# Minibinder variants against a YdhR family protein from Cyanophyceae

Target sequence: MIAVLVQFKLPASMTREHVKELFADIAFMFFDIPGLIRKYFLLAEDTDTVGGVYLWRSRQDAERYYTENFRLSIREQFGSEPFIIYFESPVVVDNMTGEAIAIS

Starting binder sequence: KKKKKERMKKRAKLMLYRMKKKSKEELKQLYKFILAYFENFLYYYKNNDDDDDDDDVKEEKKYMYKEALFYIKKKLQ

The predicted pose of the binder on its target:
Amino acid sequence: MIAVLVQFKLPASMTREHVKELFADIAFMFFDIPGLIRKYFLLAEDTDTVGGVYLWRSRQDAERYYTENFRLSIREQFGSEPFIIYFESPVVVDNMTGEAIAIS
Amino acid sequence: KKKKKERMKKRAKLMLYRMKKKSKEELKQLYKFILAYFENFLYYYKNNDDDDDDDDVKEEKKYMYKEALFYIKKKLQ
């Protein structure tokens, strides 16, 4: 499995409450995405930095998602260059099931 | 499969309901967020379009976001 951290900045004076509502509004887009196991929408505690942590079934699926089109969309709408870093996720502990998911 | 499509339709209705309660300023910000993610969503599905189960879910998302963008544009004109 592959974990991807995405970070970018929102333009000026959006309140944290507005950003939380906007994340809730777009969350629909992320249901049933092939290869996406889960996504966290993230707000940094003391900055205008936002983003997500995504857990993917494969690196191939992740690479098909974080393309130049993704980067261009963030730049165009928010004026920010997204920071994107991949992590191999060899083990995932899930306390909801009480299981650890090992390397596939 | 059929339950996945039914859940997607319910989620779309909820999203549209929430959108209609928003102020013009909130709609401007929502418009930007939809534009930021929607095009990449379409490209991603294009590269993964061999799965019959996902065609109905893809089309429902596409329809919902097109309706949302149209509504926002009319509201902000």

The structures and binding effects described here are all predicted by computation, and none has been measured.

## Contacts along the target's Glu21–Asp32 stretch

The first mutant, R18K/K32I, is made from the starting binder, which serves as the parent, or best design so far. Binder Arg18, in helix 1, forms salt bridges with target Glu21 and Asp25, while binder Lys32, in helix 2, hydrogen-bonds to the backbone of target Gln77. The result is a large predicted loss, and the parent stays. Lys18 only grazes target Ala24 and Asp25, and Ile32 hardly reaches Gln77. Lysine keeps the charge but lacks arginine's broad guanidinium group, which may be needed to span both carboxylates, although either swap could be responsible.

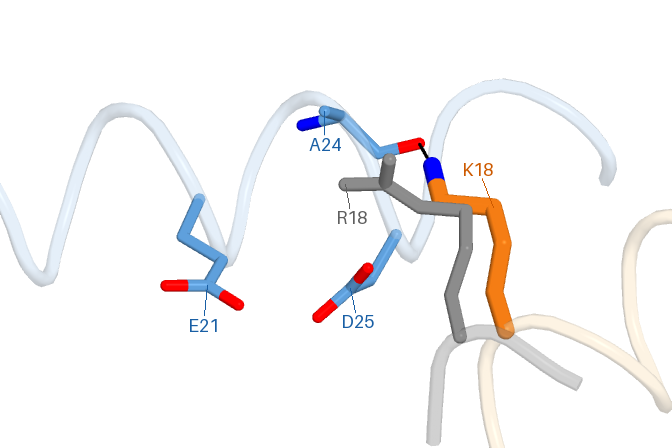
R18K near target Glu21, Ala24 and Asp25, with the old side chain in gray, the new one in orange and target residues in blue. The close-ups each come from a single predicted structure, whose polar contacts are dashed; the text follows the consensus of the predictions, so the two can differ.

Q29Y/Y37P alters helix 2, where binder Gln29 rests against target Met14 and Leu22, and binder Tyr37 against target Ile26, Met29 and Phe30. Computed binding goes down, so neither swap is kept. Tyr29 merely brushes Met14, and Pro37 retains only Met29. Proline cannot donate a backbone hydrogen bond and may distort this central helix.

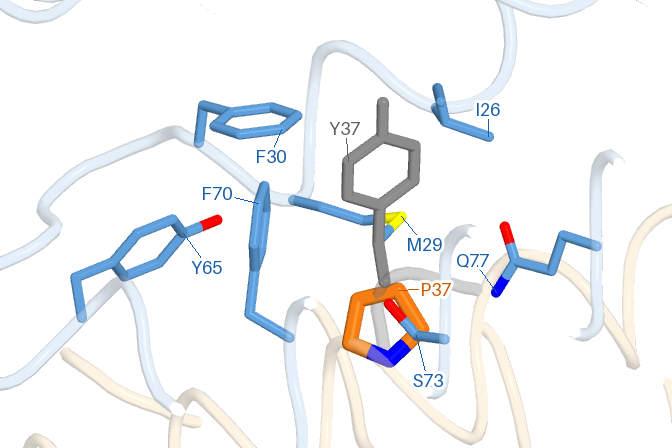
Y37P with target Ile26, Met29, Phe30, Tyr65 and Phe70.

E26V/Y37K replaces the same tyrosine along with binder Glu26, a helix 2 residue in faint contact with target His18 and Leu22. This pair is predicted to weaken binding and is dropped. The binder shifts on the target, Val26 finds no stable partner, and Lys37 packs against Met29 alone. A charged side chain probably sits poorly on such a nonpolar patch.

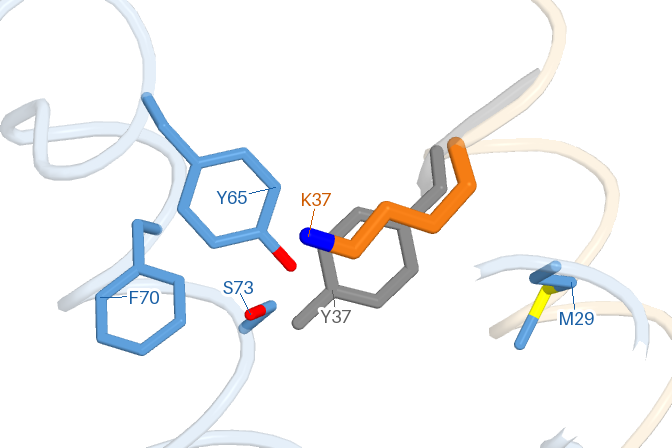
Y37K near target Met29, Tyr65, Phe70 and Ser73, with the old binder overlaid on the new pose.

In M15G/L30H, both original binder residues lie against target Asp25: Met15 from helix 1, and Leu30, which also touches target Leu22, from helix 2. A predicted loss follows, leaving the parent in place. His30 keeps both neighbors and adds a hydrogen bond to Asp25, while Gly15 has only a glancing contact with target Phe28. The new bond may not repay the cost of removing methionine's packing and placing a polar ring beside Leu22.

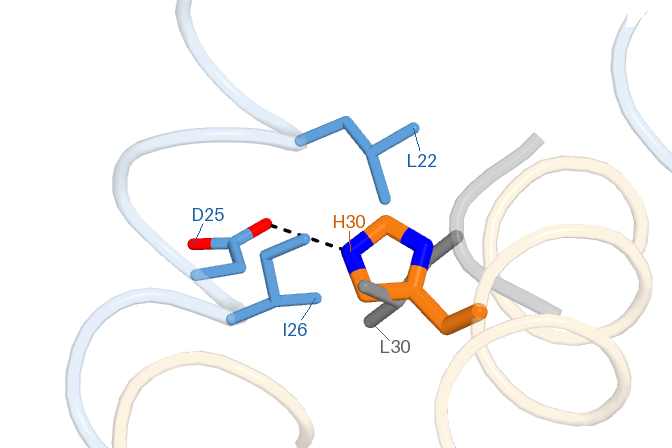
L30H with target Leu22, Asp25 and Ile26.

K22N/K61M removes two positive charges from the binder. Lys22, in the loop after helix 1, pairs with target Asp25. Lys61, in helix 3, lies on target Phe28 and hydrogen-bonds to the backbone of target Met29 and Phe31. Computed binding falls sharply, and the mutant is discarded. No reliable bound arrangement emerges, so new contacts cannot be assigned. One possibility is that both polar anchors are weakened at once, as methionine cannot replace lysine's hydrogen bonds.

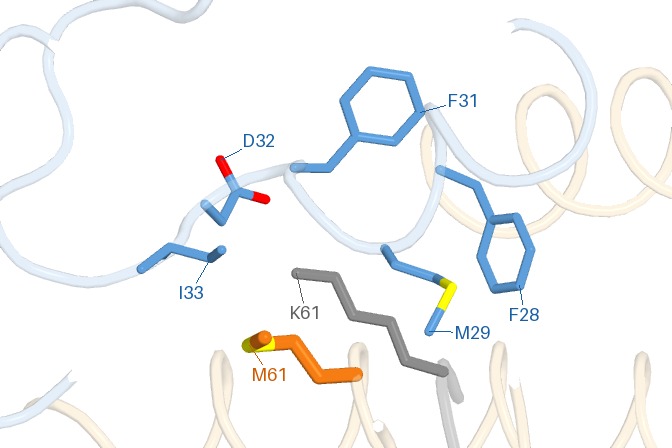
K61M with target Phe28, Met29, Phe31, Asp32 and Ile33.

## Helix 2 and its neighbors

Q29L/D54E changes binder Gln29, the partner of target Met14 and Leu22, and binder Asp54, which skims target Pro34 from helix 3. Predicted binding is essentially unchanged, and the parent is retained. Leu29 covers the same residues as glutamine did, while Glu54 sits loosely by target Asp32. Both swaps seem to leave the local fit much as it was.

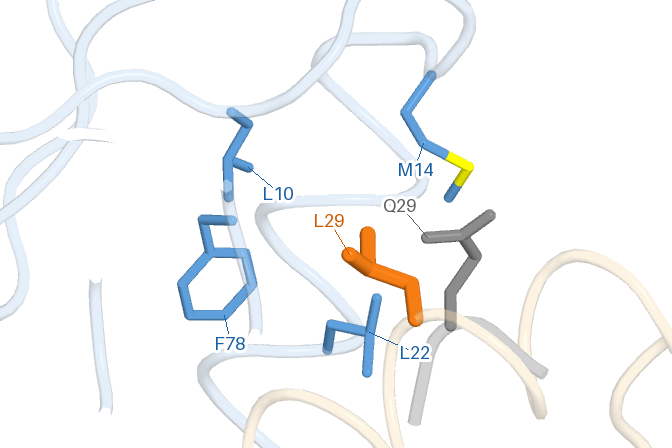
Q29L with target Leu10, Met14, Leu22 and Phe78.

F41W/N47Q enlarges two helix 2 residues: binder Phe41, which packs against target Met29, and binder Asn47, which lightly touches target Arg64. The mutant shows a predicted loss and is set aside. Neither Trp41 nor Gln47 holds a lasting contact with the target. The larger indole may not fit where the phenyl ring met Met29.

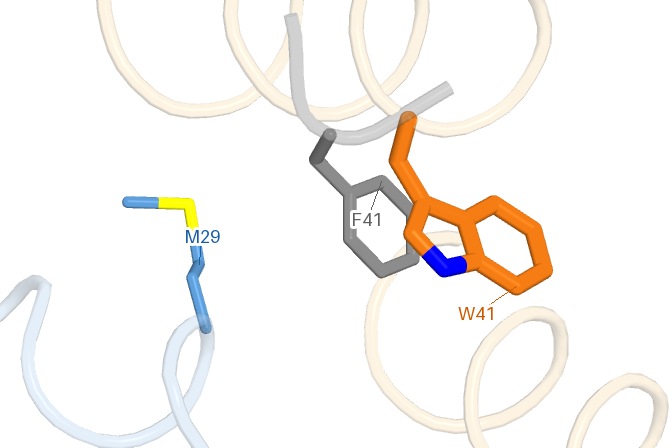
F41W beside target Met29.

L30H/I34F again replaces binder Leu30, next to target Leu22 and Asp25, this time with binder Ile34, a helix 2 residue that grazes target Ile26 and Met29. Computed binding goes down, and the parent stands. His30 now touches only Leu22, and Phe34 has no consistent partner. Both mutants carrying His30 fare worse, which suggests that leucine suits this site better, though the swap is never tested alone.

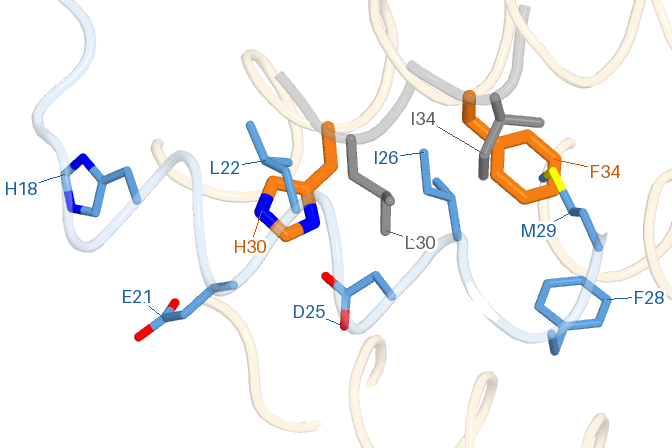
L30H and I34F near target Leu22, Asp25, Ile26, Phe28 and Met29.

## Target Met29, Pro34 and the Arg64–Phe78 region

Y37G/D50F strips away binder Tyr37, the ring on target Ile26, Met29 and Phe30, and replaces binder Asp50, a loop residue with no regular target contact. The swaps are predicted to strengthen binding, and this mutant becomes the parent. Gly37 barely meets Met29, but Phe50 packs against target Pro34 and Arg64. The binder also repositions, and its Arg7 gains a salt bridge to target Asp32. The gain could come from the new aromatic contact, from room freed at position 37, or from both. Losing the tyrosine's packing is therefore not enough to explain the earlier proline and lysine results.

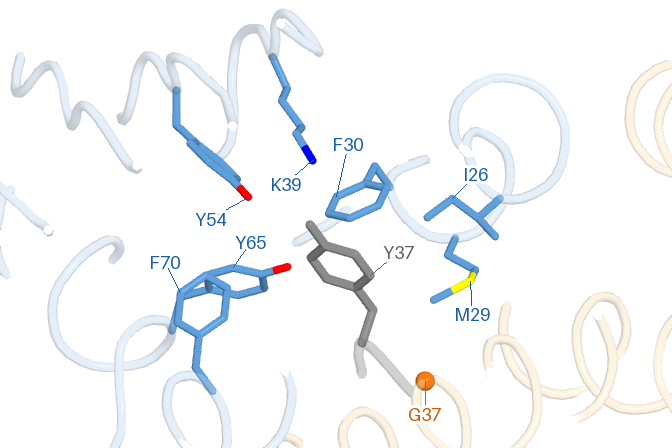
Y37G with target Ile26, Met29, Phe30, Tyr65 and Phe70.

In the new parent, binder Lys32 no longer has a stable target contact, and binder Tyr65, in helix 3, lies across target Phe28 and Met29. Changing them in K32R/Y65H gives a predicted loss, and neither swap is carried forward. Arg32 just reaches target Gln77, and His65 keeps Met29 but not Phe28. A more polar ring is plausibly a poorer match for these hydrophobic residues.

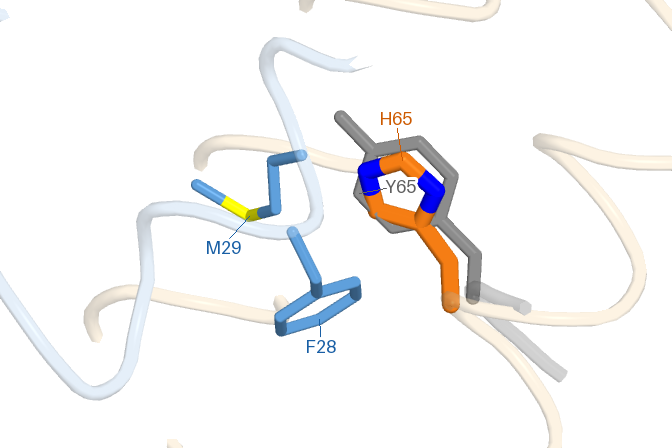
Y65H with target Phe28 and Met29.

F33I/Y65F revisits that tyrosine together with binder Phe33, which extends from helix 2 to target Met14, Leu22, Gln77 and Phe78. Computed binding goes up, and both swaps enter the parent. Ile33 packs against target Leu22, Ile26 and Gln77, and binder Leu30 picks up Leu22. Phe65 touches only Met29, as histidine did, so polarity may matter more at this position than the Phe28 contact. The compact isoleucine may also let helix 2 sit more snugly, but the contributions cannot be separated.

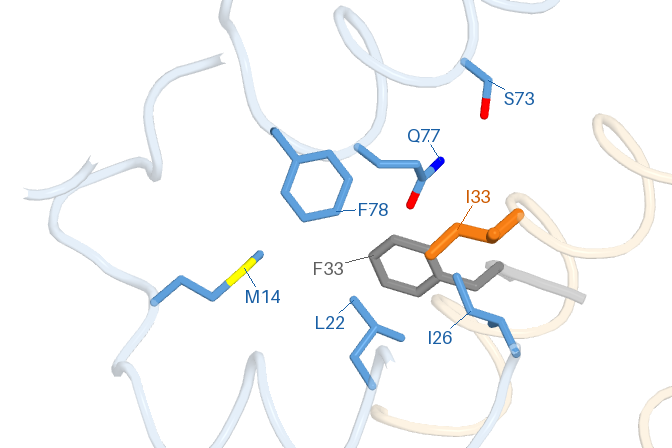
F33I with target Met14, Leu22, Ile26, Gln77 and Phe78.

N40F/K61Q exchanges two hydrogen-bonding residues. Binder Asn40, in helix 2, bonds to target Thr67 and the backbone of target Tyr65. Binder Lys61 bonds to the backbone of target Met29 and Phe31 and lies against Asp32. The outcome is a predicted gain, making this mutant the parent. Phe40 nestles among target Tyr65, Asn69, Phe70 and Ser73, while Gln61 bonds to the Phe28 backbone and packs on Phe31. New hydrogen bonds also link the backbone of binder Ala36 to Ser73, and binder Tyr43 to Asn69. The ring likely fills an aromatic-lined site, and glutamine preserves a backbone anchor without needing a charge.

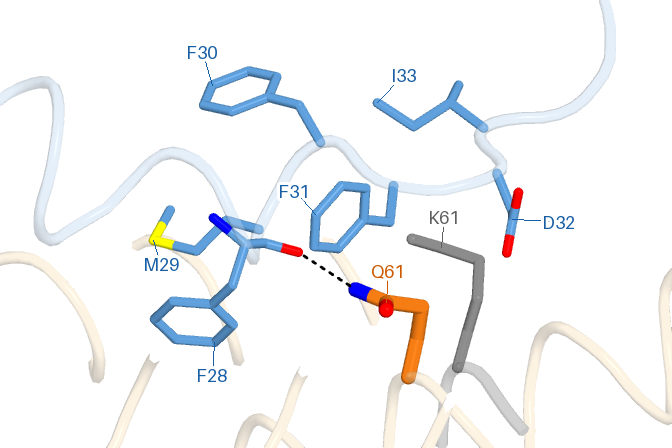
K61Q with target Phe28, Met29, Phe30, Phe31 and Asp32.

G37I/F40S moves bulk along helix 2, from binder Phe40 in that aromatic site to binder Gly37, which only skims target Met29, Ser73 and Gln77. This is predicted to weaken binding greatly, and the parent is kept. Ile37 packs against target Ile26, Met29 and Phe30, but Ser40 scarcely touches Phe70, and binder Ala36 loses its bond to Ser73. Emptying the site at position 40 is a likely cost, and a branched residue at 37 may also hold the helix away from the target.

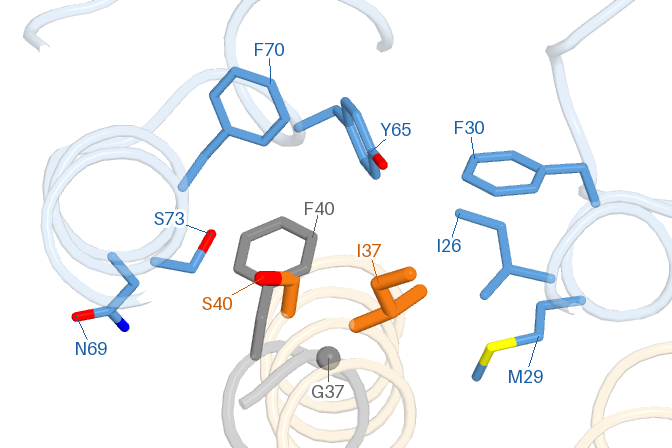
F40S and G37I with target Ile26, Met29, Phe30, Tyr65, Asn69 and Phe70.

## The acidic patch and the interface margins

R18A/F65M replaces binder Arg18, which now lies along target Ala24 and Asp25, bonds to the Glu21 backbone and forms salt bridges with both acids. It also replaces binder Phe65, which in this parent rests on target Phe28 and Met29. The predicted loss is large, and the mutant is rejected. Ala18 has no lasting target contact, whereas Met65 keeps both partners. Together with the lysine result, this points to the arginine as the probable cause, although binder Gln61 also loses its backbone bond.

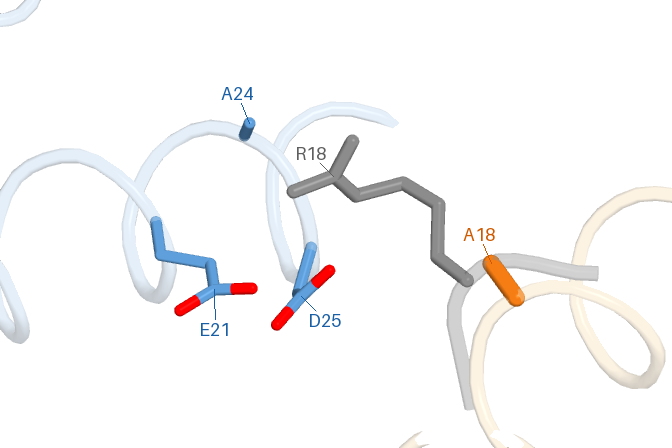
R18A with target Glu21, Ala24 and Asp25.

K22H/V57N changes binder Lys22, now paired with target Glu21 and Asp25, and binder Val57, which touches target Asp32 from helix 3. Computed binding holds about level, so the parent remains. His22 packs against Asp25 and hydrogen-bonds to it, and Asn57 stays on Asp32. A hydrogen bond apparently can stand in for the salt bridges at position 22 while Arg18 is present.

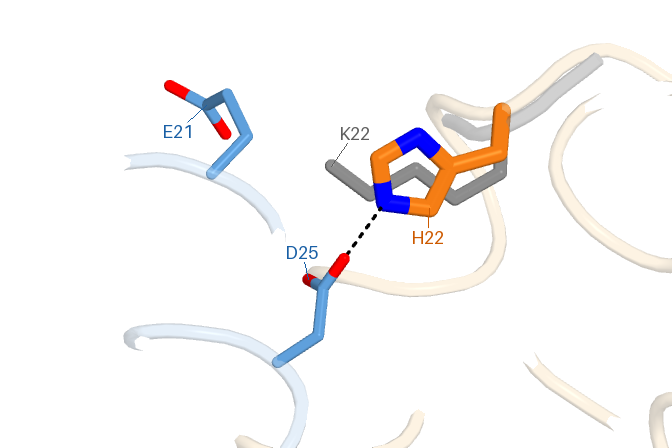
K22H with target Glu21 and Asp25.

F38Y/Y43N alters two helix 2 residues. Binder Phe38 has no steady partner on the target, while binder Tyr43 packs against target Asn69 and hydrogen-bonds to it. The prediction shows little change in binding, and the swaps are not adopted. Tyr38 stays out of contact, and Asn43 only brushes Asn69. The tyrosine's bond may contribute little, perhaps because water can replace it.

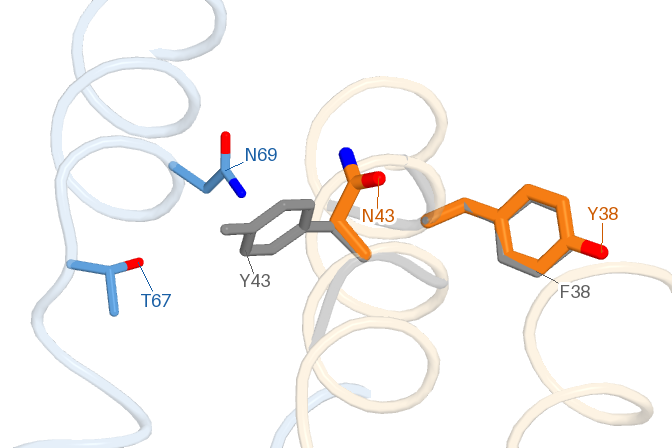
Y43N and F38Y with target Thr67 and Asn69.

Q29F/E39K replaces binder Gln29, now in slight contact with target Met14, and binder Glu39, whose negative charge in helix 2 lies near target Glu76. Predicted binding stays much the same, as does the parent. Phe29 packs against target Met14 and Leu22, and Lys39 removes the like-charge pairing but hardly touches Glu76. Any benefit may be offset elsewhere, since binder Ile33 loses target Leu22 and binder Arg18 loses its bond to the Glu21 backbone.

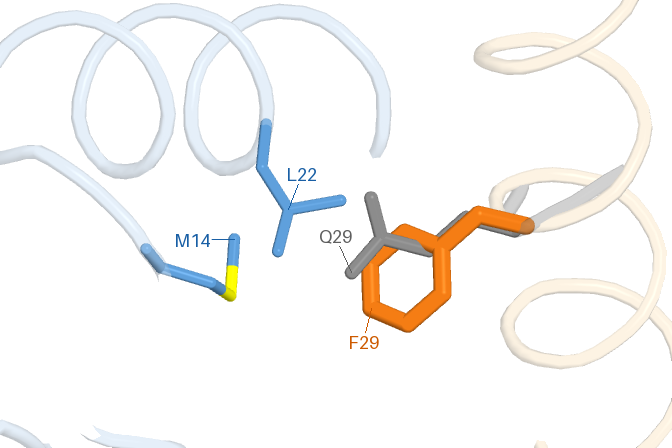
Q29F with target Met14 and Leu22.

A36N/M64A changes binder Ala36, whose helix 2 backbone bonds to target Ser73, and binder Met64, which lies on target Phe28 from helix 3. Computed binding goes down, and neither swap is retained. Asn36 hydrogen-bonds to target Ser73, Glu76 and Gln77, and Ala64 still touches Phe28, but binder Ile33 loses target Ile26. The added bonds may not offset the cost of burying a polar group or of thinner cover on Phe28.

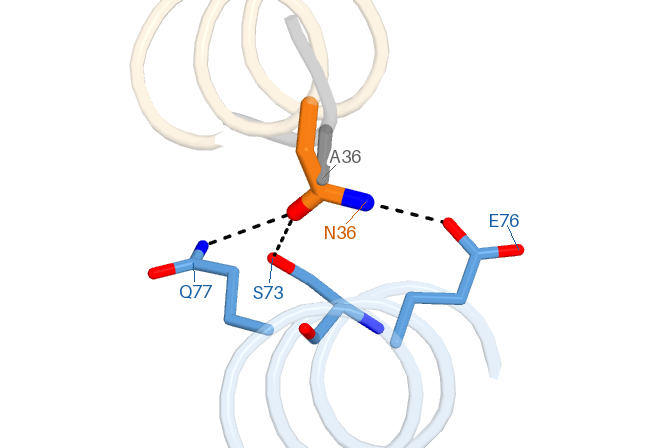
A36N with target Ser73, Glu76 and Gln77.

## The final design

The best design is the N40F/K61Q mutant, which carries F33I/Y37G/N40F/D50F/K61Q/Y65F relative to the starting binder. It shows a large predicted gain over the start, and its interface is modelled with confidence.

Final binder sequence: KKKKKERMKKRAKLMLYRMKKKSKEELKQLYKIILAGFEFFLYYYKNNDFDDDDDDVKEEQKYMFKEALFYIKKKLQ

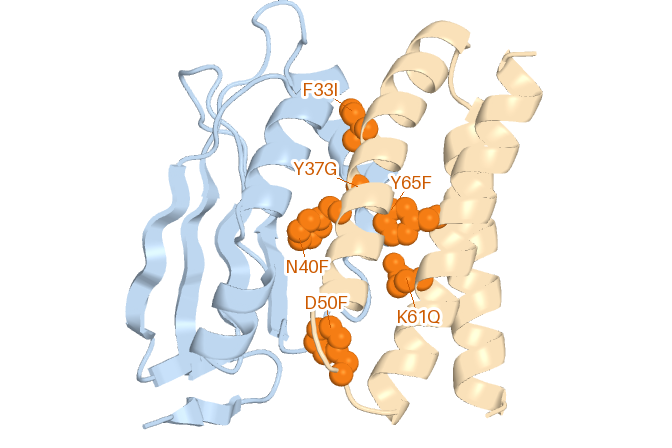
The final complex, with the target in pale blue, the binder in pale orange and side chains that differ from the start as orange spheres.

## What the predictions favor

Because every mutant combines two swaps, preferences at single positions are inferences. At the target's acidic Glu21 and Asp25, the predictions favor arginine at binder position 18, supported by lysine or histidine at 22. Binder Arg7 and Arg11 supply matching charges for target Asp32.

The core favors nonpolar side chains of the right size. On binder helix 2, these are leucine at 30, isoleucine at 33 against target Leu22 and Ile26, and phenylalanine at 40 against target Tyr65 and Phe70, with little bulk at 36 and 37. Binder Tyr44 and Phe50 cover target Pro34 and Arg64. On helix 3, binder Met64 and Phe65 cover target Phe28, with Phe65 also reaching Met29, while position 61 suits a side chain such as glutamine that can bond to the target backbone.

Changes to avoid, on these predictions, include replacing binder Arg18, shrinking Phe40, enlarging Phe41, placing proline or lysine at 37, and putting histidine at 30 or 65. Binder positions 38, 39, 43, 54 and 57 appear tolerant of the swaps tried, as does position 29 of leucine or phenylalanine. Extra hydrogen bonds alone are no guarantee of stronger predicted binding.